The starting design was a 122-residue nanobody directed at a NodB homology domain-containing protein from Bacteroidota.

Target sequence: MRTLLIVMLTVFAFSSNAQFKWPNGTKAAVVFTYDDGLDCHLDVAVPQLDEFGLKGTFFCTGNSPSLYNRTEEWRAITTRGHELGNHTLFHPCDGAGRDWVKPEYDLRTYTPEQIVAELKTANTLLKAVDGKTDRSYGYTCSDYVAGGVDFTDSIKNMFVAARCDGPIPEAMNGYKTWKTPSYTSVDPDIKDLIAQVEEAKAKGTIVVFMFHSVGGGYLNTAADVHKKLLQYVSENSDDLYSDSFINVMKYVKENQ

Starting nanobody: DVQLVESGGGSVQAGGSLRLSCAASGRTLSVLAMAWFRQAPGKEREFVVAIDLIGGGASYADSVKGRFTISVDNAKDTVYLQMNSLKPEDTAVYYCAAGSWPSSRTERYHYWGLGTQVTVSS

In silico complex, binder last:
Amino acid sequence: MRTLLIVMLTVFAFSSNAQFKWPNGTKAAVVFTYDDGLDCHLDVAVPQLDEFGLKGTFFCTGNSPSLYNRTEEWRAITTRGHELGNHTLFHPCDGAGRDWVKPEYDLRTYTPEQIVAELKTANTLLKAVDGKTDRSYGYTCSDYVAGGVDFTDSIKNMFVAARCDGPIPEAMNGYKTWKTPSYTSVDPDIKDLIAQVEEAKAKGTIVVFMFHSVGGGYLNTAADVHKKLLQYVSENSDDLYSDSFINVMKYVKENQ
Amino acid sequence: DVQLVESGGGSVQAGGSLRLSCAASGRTLSVLAMAWFRQAPGKEREFVVAIDLIGGGASYADSVKGRFTISVDNAKDTVYLQMNSLKPEDTAVYYCAAGSWPSSRTERYHYWGLGTQVTVSS
């Protein structure tokens, strides 16, 4: 007689784990990120994002001339939902095969303690700009090794998530929030960018765009191409979730 | 996704030459760097050369510098490795790799070919 009650209670457990789902029935996330803290980010990218009600994340180097010369404008975008992310102070990179990397900013000659200290200082600088304590990180040159040591574990308590590079993930199960893939391109056609959005949608996952210059400059995306991408994403908001990198990563971590 | 197919491997006597090719296909717009690595039996995969497909800059391992030359066919999404003055120590499986940034580190490449055997006899 008492054995029948135990059988009924065990059925509940097999249904408990959750397929990952994006908010409000959307099929994929699209995240717009911009590196180096450039004047064109303020002059082109932000006005276009604002036009379509979209949010971006701007990974600024602490020594950016734009951040120094236009600090109040950089602060102001954060009141409209855009994020400032940490991109180091001096943009150190692994200098192997990159003769433009100066010896004093070569990650091969850093210690792990040096990169952690630089990132802490960059967080202090950004807090002085926008008053925020939650922060995201963008690996410079997508490099995560300093002095021969992967420093990712040393920075996990300093950030919500960290953007790296790589292909659109196949699934959100096992998504690596401290080395997130991101899609980099140079002089893309709009069709190529839309194809990345559609791939993320087909997989049920995420595309994180890594832009540099918008509307002219290095590693460029043409201004009209960037605008058309934003228009496409805004017009497909029933299917596409978009927010700052930090907010999307908070969602991912809460719903994995 | 991106597929990488190596060809041009084979056997040659010391002092000879071979030319490897690696053809990239599929969604290659995110491929901004390509590299060659090699692996001899019982050894770790070792860096040979990387090239920045945007700027054209190349970086070679010291052991091959002056003997190996990487080049790009922009029309065909193909890189070539010209290997001259080959030595028995160059015997390995040669792998093509692709990613967004040039690097000497294997973990920085997201796409890999299946490899092509190069054998250099004394």
């Amino acid at each position: 007689m008492r054995t029948l009650l135990i059988v009924m209670l065990t059925v509940f457990a097999f249904s408990s784990n959750a397929q990952f789902k994006w908010p409000n029935g959307t099929k994929a996330a699209v995240v717009f990120t911009y590196d180096d803290g450039l004047d064109c980010h303020l002059d082109v990218a932000v006005p276009q994002l604002d036009e379509f009600g979209l949010k971006g994340t701007f990974f600024c180097t602490g020594n950016s001339p734009s951040l120094y010369n236009r600090t109040e404008e950089w602060r102001a975008i954060t009141t409209r939902g855009h994020e400032l992310g940490n991109h180091t102070l001096f943009h150190p990179c692994d200098g192997a095969g990159r003769d433009w990397v100066k010896p004093e900013y070569d990650l091969r000659t850093y210690t792990p303690e040096q990169i952690v200290a630089e990132l802490k200082t960059a967080n202090t600088l950004l807090k002085a700009v926008d008053g925020k304590t939650d922060r995201s990180y963008g690996y410079t040159c997508s490099d995560y090794v300093a002095g021969g040591v992967d420093f990712t574990d040393s920075i996990k308590n300093m950030f919500v998530a960290a953007r790296c590079d790589g292909p659109i993930p196949e699934a959100m199960n096992g998504y690596k929030t401290w080395k997130t893939p991101s899609y980099t391109s140079v002089d893309p056609d709009i069709k190529d960018l839309i194809a990345q959005v559609e791939e993320a949608k087909a997989k049920g996952t995420i595309v994180v765009f890594m832009f540099h210059s918008v509307g002219g400059g290095y590693l460029n995306t043409a201004a009209d191409v960037h605008k058309k991408l934003l228009q496409y994403v805004s017009e497909n908001s029933d299917d596409l979730y978009s927010d700052s990198f930090i907010n999307v990563m908070k969602y991912v971590k809460e719903n994995q | 996704d991106v597929q990488l197919v190596e060809s041009g491997g084979g056997s040659v006597q010391a002092g000879g030459s071979l030319r490897l090719s690696c053809a990239a296909s599929g969604r290659t717009l995110s491929v901004l760097a390509m590299a060659w690595f090699r692996q001899a039996p019982g050894k770790e995969r070792e860096f040979v050369v990387a090239i920045d497909l945007i700027g054209g800059g190349a970086s070679y391992a010291d052991s091959v510098k002056g003997r190996f030359t990487i080049s790009v066919d922009n029309a065909k999404d193909t890189v070539y490795l010209q290997m001259n003055s080959l030595k028995p120590e160059d015997t390995a499986v040669y792998y093509c790799a692709a990613g967004s940034w040039p690097s000497s580190r294997t973990e920085r490449y997201h796409y890999w070919g299946l490899g092509t055997q190069v054998t250099v006899s004394s």

All structures were modeled, and the effects on binding are estimates that no experiment has tested. Numbering is sequential along each chain rather than by an antibody scheme.

The nanobody's CDR3 lay across target loops: Trp101 packed against target Cys141, His212 and Leu219, while Arg108 formed salt bridges with target Asp143 and Asp165. In CDR1, Arg27 paired with target Glu199 and Leu32 rested on target Thr184 and Val186. CDR2 touched target Gly97 and Val186.

## Variant 1

Ile54→Met and Ser59→Arg altered CDR2 residues that packed on target Val186 and Gly97, respectively. Predicted affinity fell sharply. No reliable pose emerged, and the two changes could not be assessed separately.

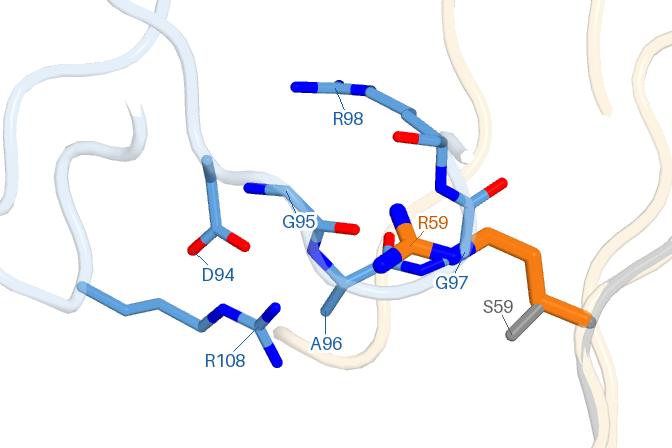
Ser59→Arg is laid onto the earlier design's pose near target Gly97 and Arg98, with the old side chain gray, the new one orange and target residues blue. The close-ups each come from a single predicted structure, whose polar contacts are dashed; the text counts only contacts that most of the models share.

## Variant 2

Ser100→Arg replaced a CDR3 residue that grazed target Asp165 and Thr184. The predicted effect was negative, and the binder's placement became uncertain. Arginine may be too long for this site, despite the nearby acid.

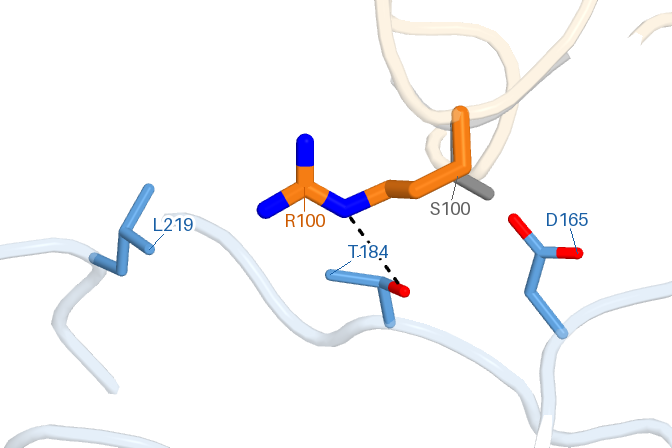
Ser100→Arg is shown with target Asp165, Thr184 and Leu219.

## Variant 3

Ser104→Thr and His110→Thr were combined in CDR3. Ser104 skimmed target Ala96, while His110 hydrogen-bonded to target Asp165 and packed along Asp165–Pro167. The pair was predicted to be highly damaging and gave no dependable pose. Losing the histidine's broad contact is a plausible, unisolated cause.

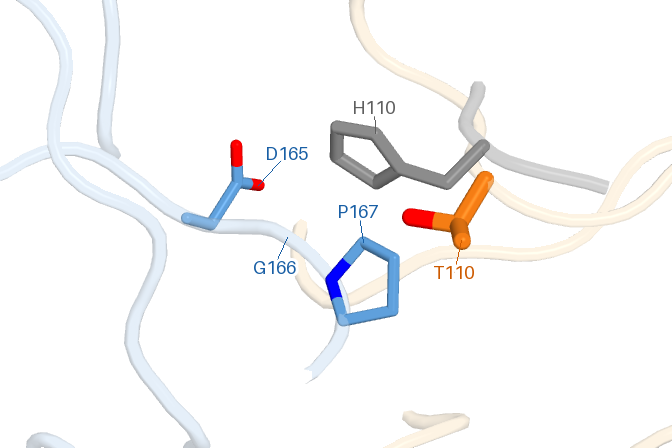
His110→Thr is shown with target Asp165, Gly166 and Pro167.

## Variant 4

Trp101→Ser removed the ring lying against target Cys141, His212 and Leu219. Predicted affinity rose greatly, making this the best design so far. Ser101 hydrogen-bonded to the backbone of target Cys141, and neighboring Ser100 to target Asp165. Binder Arg108 moved clear of the like-charged target Arg98, although Arg105 lost its salt bridge to target Asp94 and Pro102 its backbone bond to Arg98. The smaller residue may have let this version of the loop settle more favorably.

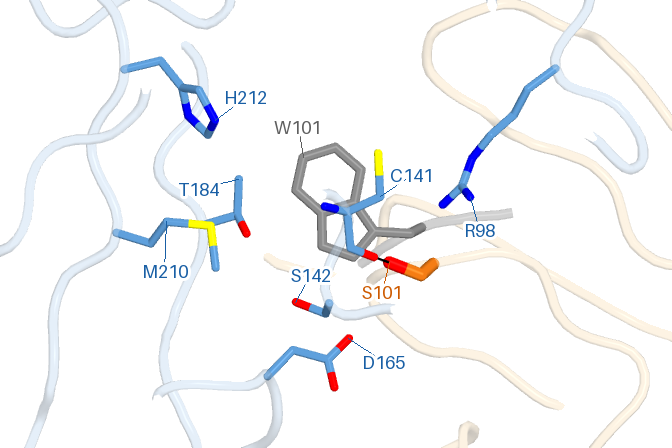
Trp101→Ser is shown with target Cys141, Met210 and His212.

## Variant 5

Pro102→Trp changed the next CDR3 residue, which packed on target Arg98. The variant was predicted to bind much more weakly and could not be placed reliably. The indole may have been too bulky beside that target loop.

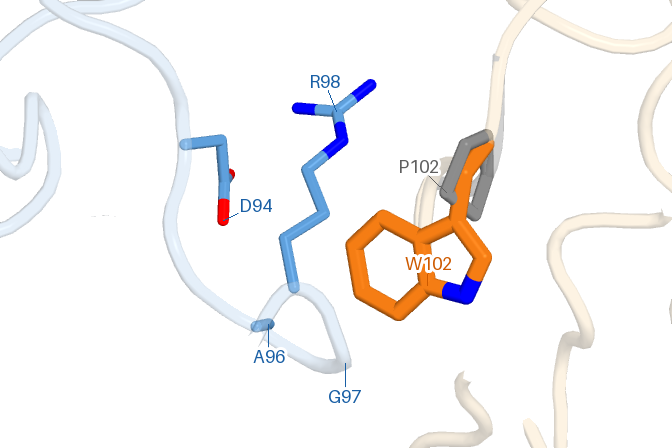
Pro102→Trp is shown with target Ala96, Gly97 and Arg98.

## Variant 6

Pro102→Ile put a branched aliphatic residue at the same contact with target Arg98. Predicted affinity was higher, and the change was kept. Ile102 packed on both Gly97 and Arg98 of the target, suggesting that a medium-sized hydrophobic side chain covers this loop without crowding it.

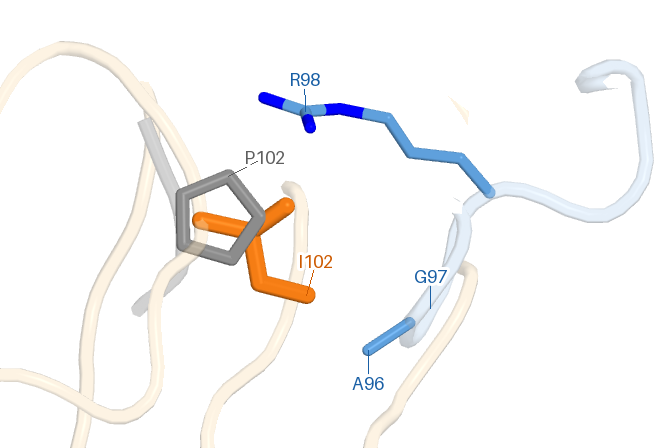
Pro102→Ile is shown with target Ala96, Gly97 and Arg98.

## Variant 7

Leu32→Ser in CDR1 accompanied Ile54→Tyr in CDR2. Leu32 packed on target Thr184 and Val186, while Ile54 now only brushed Val186 and Leu219. The predicted effect was strongly negative, with no well-defined pose. Lost nonpolar packing at 32 or added bulk at 54 could have been responsible.

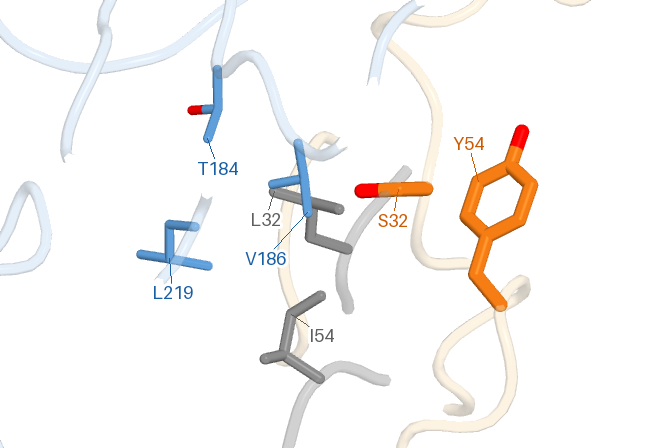
Leu32→Ser and Ile54→Tyr are shown with target Thr184, Val186 and Leu219.

## Variant 8

Ser101→Trp restored the original residue, now beside Ile102, replacing a serine that hydrogen-bonded to target Arg98 and the Cys141 backbone. Predicted affinity was essentially unchanged, and serine stayed. Trp101 packed widely, including on target Cys141, Met210, His212 and Leu219, and hydrogen-bonded to Ser142, while binder Ser100 lost its bond to target Asp165. Serine's earlier advantage thus seems to have depended on the neighboring residue.

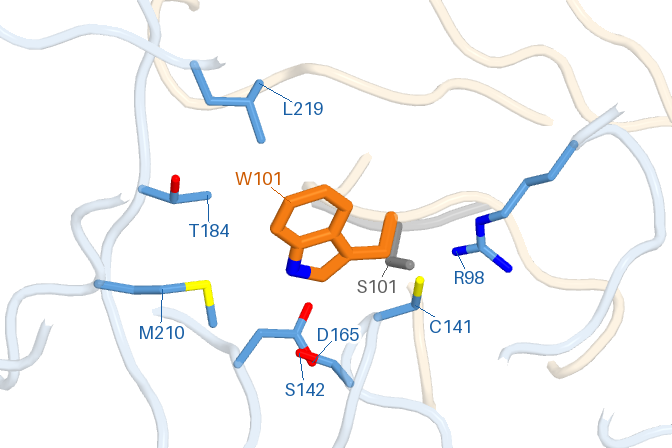
Ser101→Trp is shown with target Cys141, Ser142, Met210 and Leu219.

## Variant 9

Arg105→Glu and Arg108→Lys were combined in CDR3. Arg105 packed on target Val145; Arg108 bridged target Asp143 and Asp165 and hydrogen-bonded to the Cys141 and Ser142 backbone. Predicted affinity was far lower. Glu105 made no stable contact, and Lys108 lost the links to Asp143 and Cys141. Lysine probably cannot reach as many partners as a guanidinium group, and glutamate may suit this acidic region poorly.

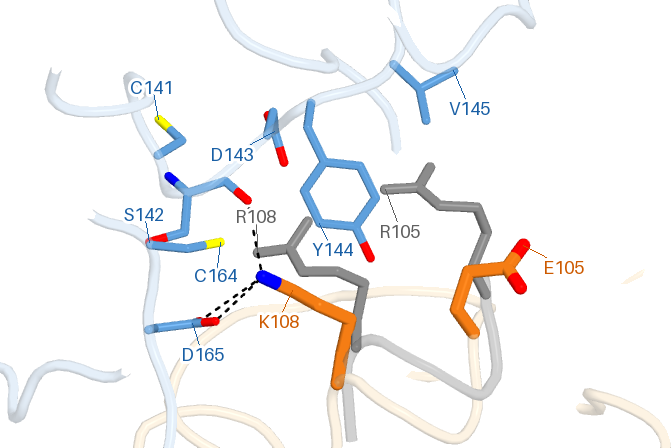
Arg105→Glu and Arg108→Lys are shown with target Cys141–Val145 and Asp165.

## Variant 10

Gly57→Asn added a side chain where CDR2 lightly touched target Gly97. Predicted affinity fell steeply. Asn57 only grazed target Asp99, while binder Ser101 lost its bond to target Cys141 and Ile102 its packing on Arg98, despite gaining a backbone bond there. Glycine may permit a loop shape that asparagine disturbs.

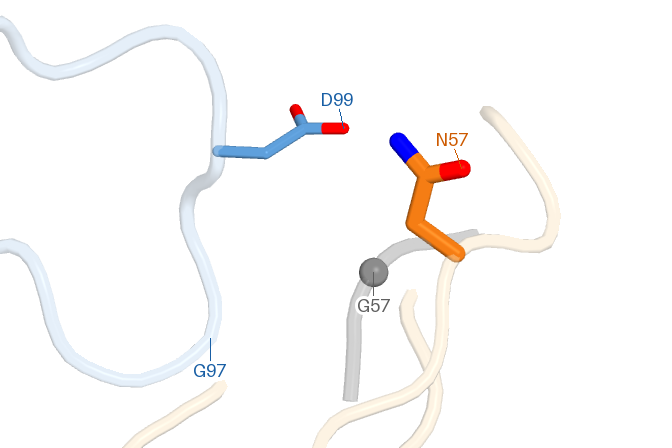
Gly57→Asn is shown with target Gly97 and Asp99.

## Variant 11

Ser59→His in CDR2 and Arg105→Tyr in CDR3 replaced residues packed on target Ala96 and Val145, respectively. The pair was predicted to be advantageous and was carried forward. Both kept their partners, and binder Ile102 gained a backbone hydrogen bond to target Arg98. Rings may cover these small nonpolar residues better, though neither change was tested alone.

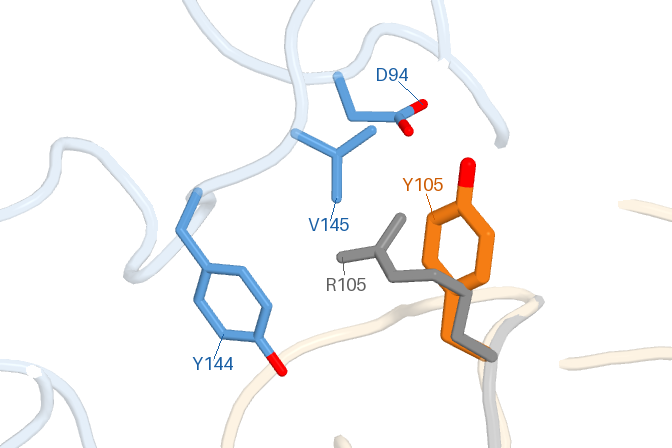
Arg105→Tyr is shown with target Asp94, Tyr144 and Val145.

## Variant 12

Ala58→Gly altered a CDR2 residue in marginal contact with target Gly97, while Arg108→Lys again replaced the partner of target Asp143 and Asp165. The variant was predicted to bind more weakly. Gly58 made no lasting contact, Lys108 formed neither salt bridge, and binder Ser101 traded its bonds to target Arg98 and Cys141 for one to Asp165. This again suggested a need for arginine, although Gly58 may have contributed.

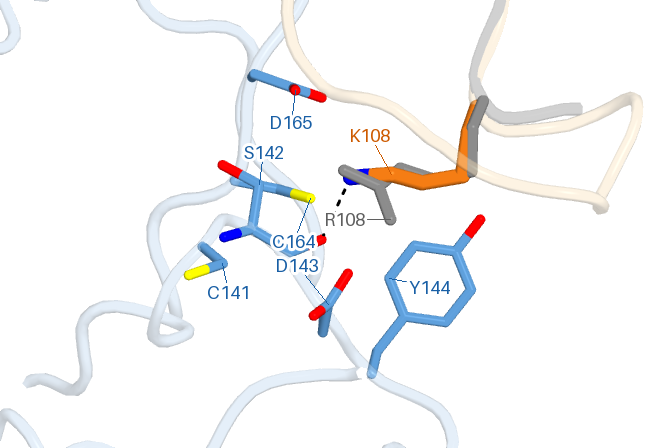
Arg108→Lys is shown with target Ser142, Asp143, Tyr144 and Asp165.

## Variant 13

Ala58→Thr and Ser104→Thr were made at the interface's edge, where Ala58 grazed target Gly97 and Ser104 had no steady partner. The predicted effect was positive, giving a new best design so far. Thr58 and Thr104 only brushed target Gly97 and Ala96, so contacts do not explain the gain. Thr104's presence here points to His110→Thr as the likelier liability in variant 3.

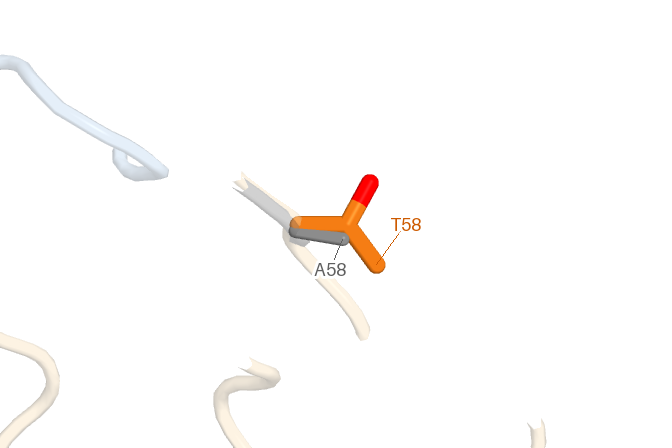
Ala58→Thr is shown, with no target residue close enough to be drawn.

## Variant 14

Tyr105→Leu and Arg108→Asn replaced the ring on target Val145 and the arginine bridging target Asp143 and Asp165. Predicted affinity was much lower, and no credible pose remained. Short, neutral asparagine cannot form those salt bridges, a likely cause, though Leu105 may have shared responsibility.

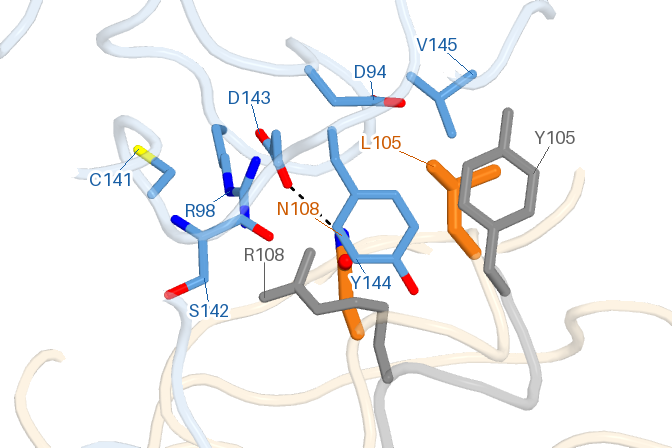
Tyr105→Leu and Arg108→Asn are shown with target Cys141–Val145.

## Variant 15

Leu32→Tyr and Tyr105→Phe altered residues packed on target Thr184 and Val145, respectively. The pair was predicted to be tolerated, without clear gain, and was not kept. Tyr32 hydrogen-bonded to the Thr184 backbone and also packed on target Val186. Phe105 stayed on Val145, suggesting that the hydroxyl at 105 is dispensable.

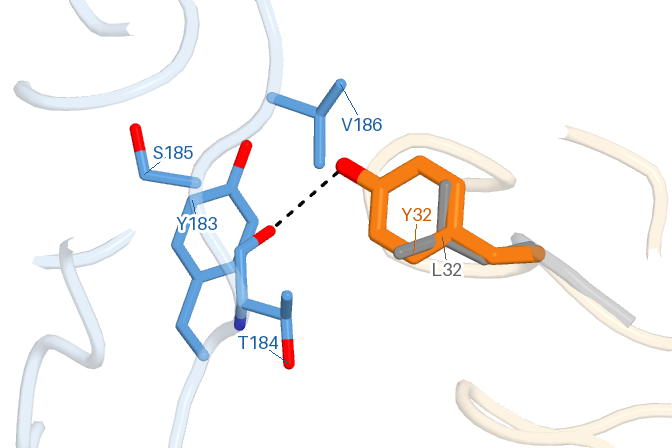
Leu32→Tyr is shown with target Tyr183, Thr184 and Val186.

## Variant 16

Ser30→Met lengthened a CDR1 residue resting on target Tyr183. The predicted effect was neutral, and serine was retained. Met30 additionally reached target Gly166, and binder Leu29 gained packing on Tyr183; these contacts brought no evident benefit.

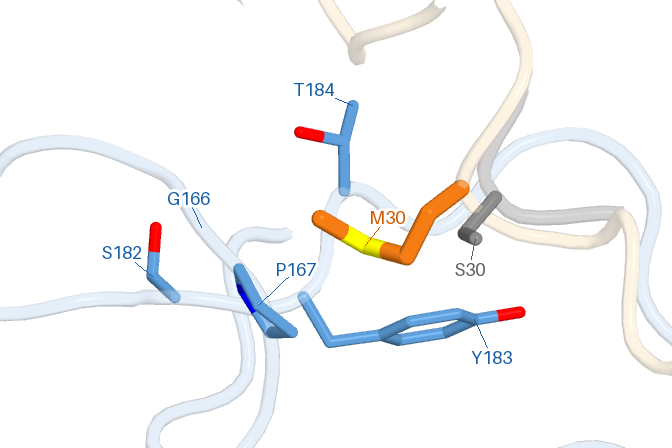
Ser30→Met is shown with target Gly166, Pro167 and Tyr183.

## Final design and target preferences

Variant 13 was the best overall, carrying Ala58→Thr, Ser59→His, Trp101→Ser, Pro102→Ile, Ser104→Thr and Arg105→Tyr. Its interface was modeled confidently, and it was predicted to bind far more tightly than the starting design.

Final nanobody: DVQLVESGGGSVQAGGSLRLSCAASGRTLSVLAMAWFRQAPGKEREFVVAIDLIGGGTHYADSVKGRFTISVDNAKDTVYLQMNSLKPEDTAVYYCAAGSSISTYTERYHYWGLGTQVTVSS

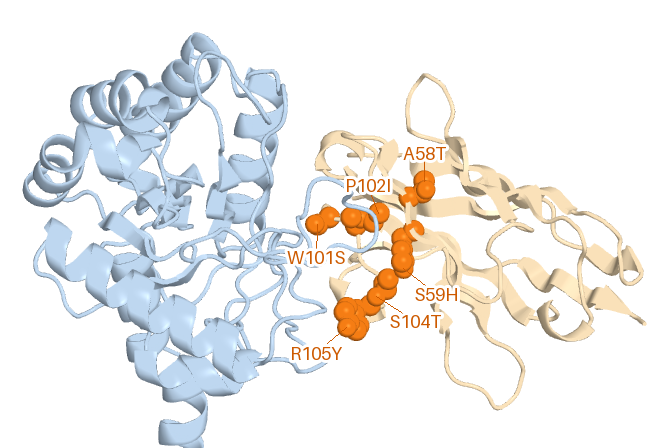
The final complex is shown with the target pale blue, the binder pale orange and side chains that differ from the start as orange spheres.

The predictions favor an interface centered on CDR3. Binder Arg108 engages target Asp143, Asp165 and the Cys141–Ser142 backbone, flanked by Ser100 bonding to Asp165 and His110 lying along Asp165–Pro167. Position 102 favors a medium-sized hydrophobic residue against target Gly97 and Arg98; beside isoleucine, position 101 accepts serine or tryptophan. An aromatic ring at 105 appears to suit target Val145, with His59 on Ala96. In CDR1, Arg27 pairs with target Glu199, and leucine or tyrosine at 32 covers Thr184.

The predictions disfavor arginine at 100, tryptophan at 102 and asparagine in place of Gly57. On the less direct evidence of paired changes, they also argue against replacing Arg108, His110 or Ile54, or placing serine at 32 or glutamate at 105.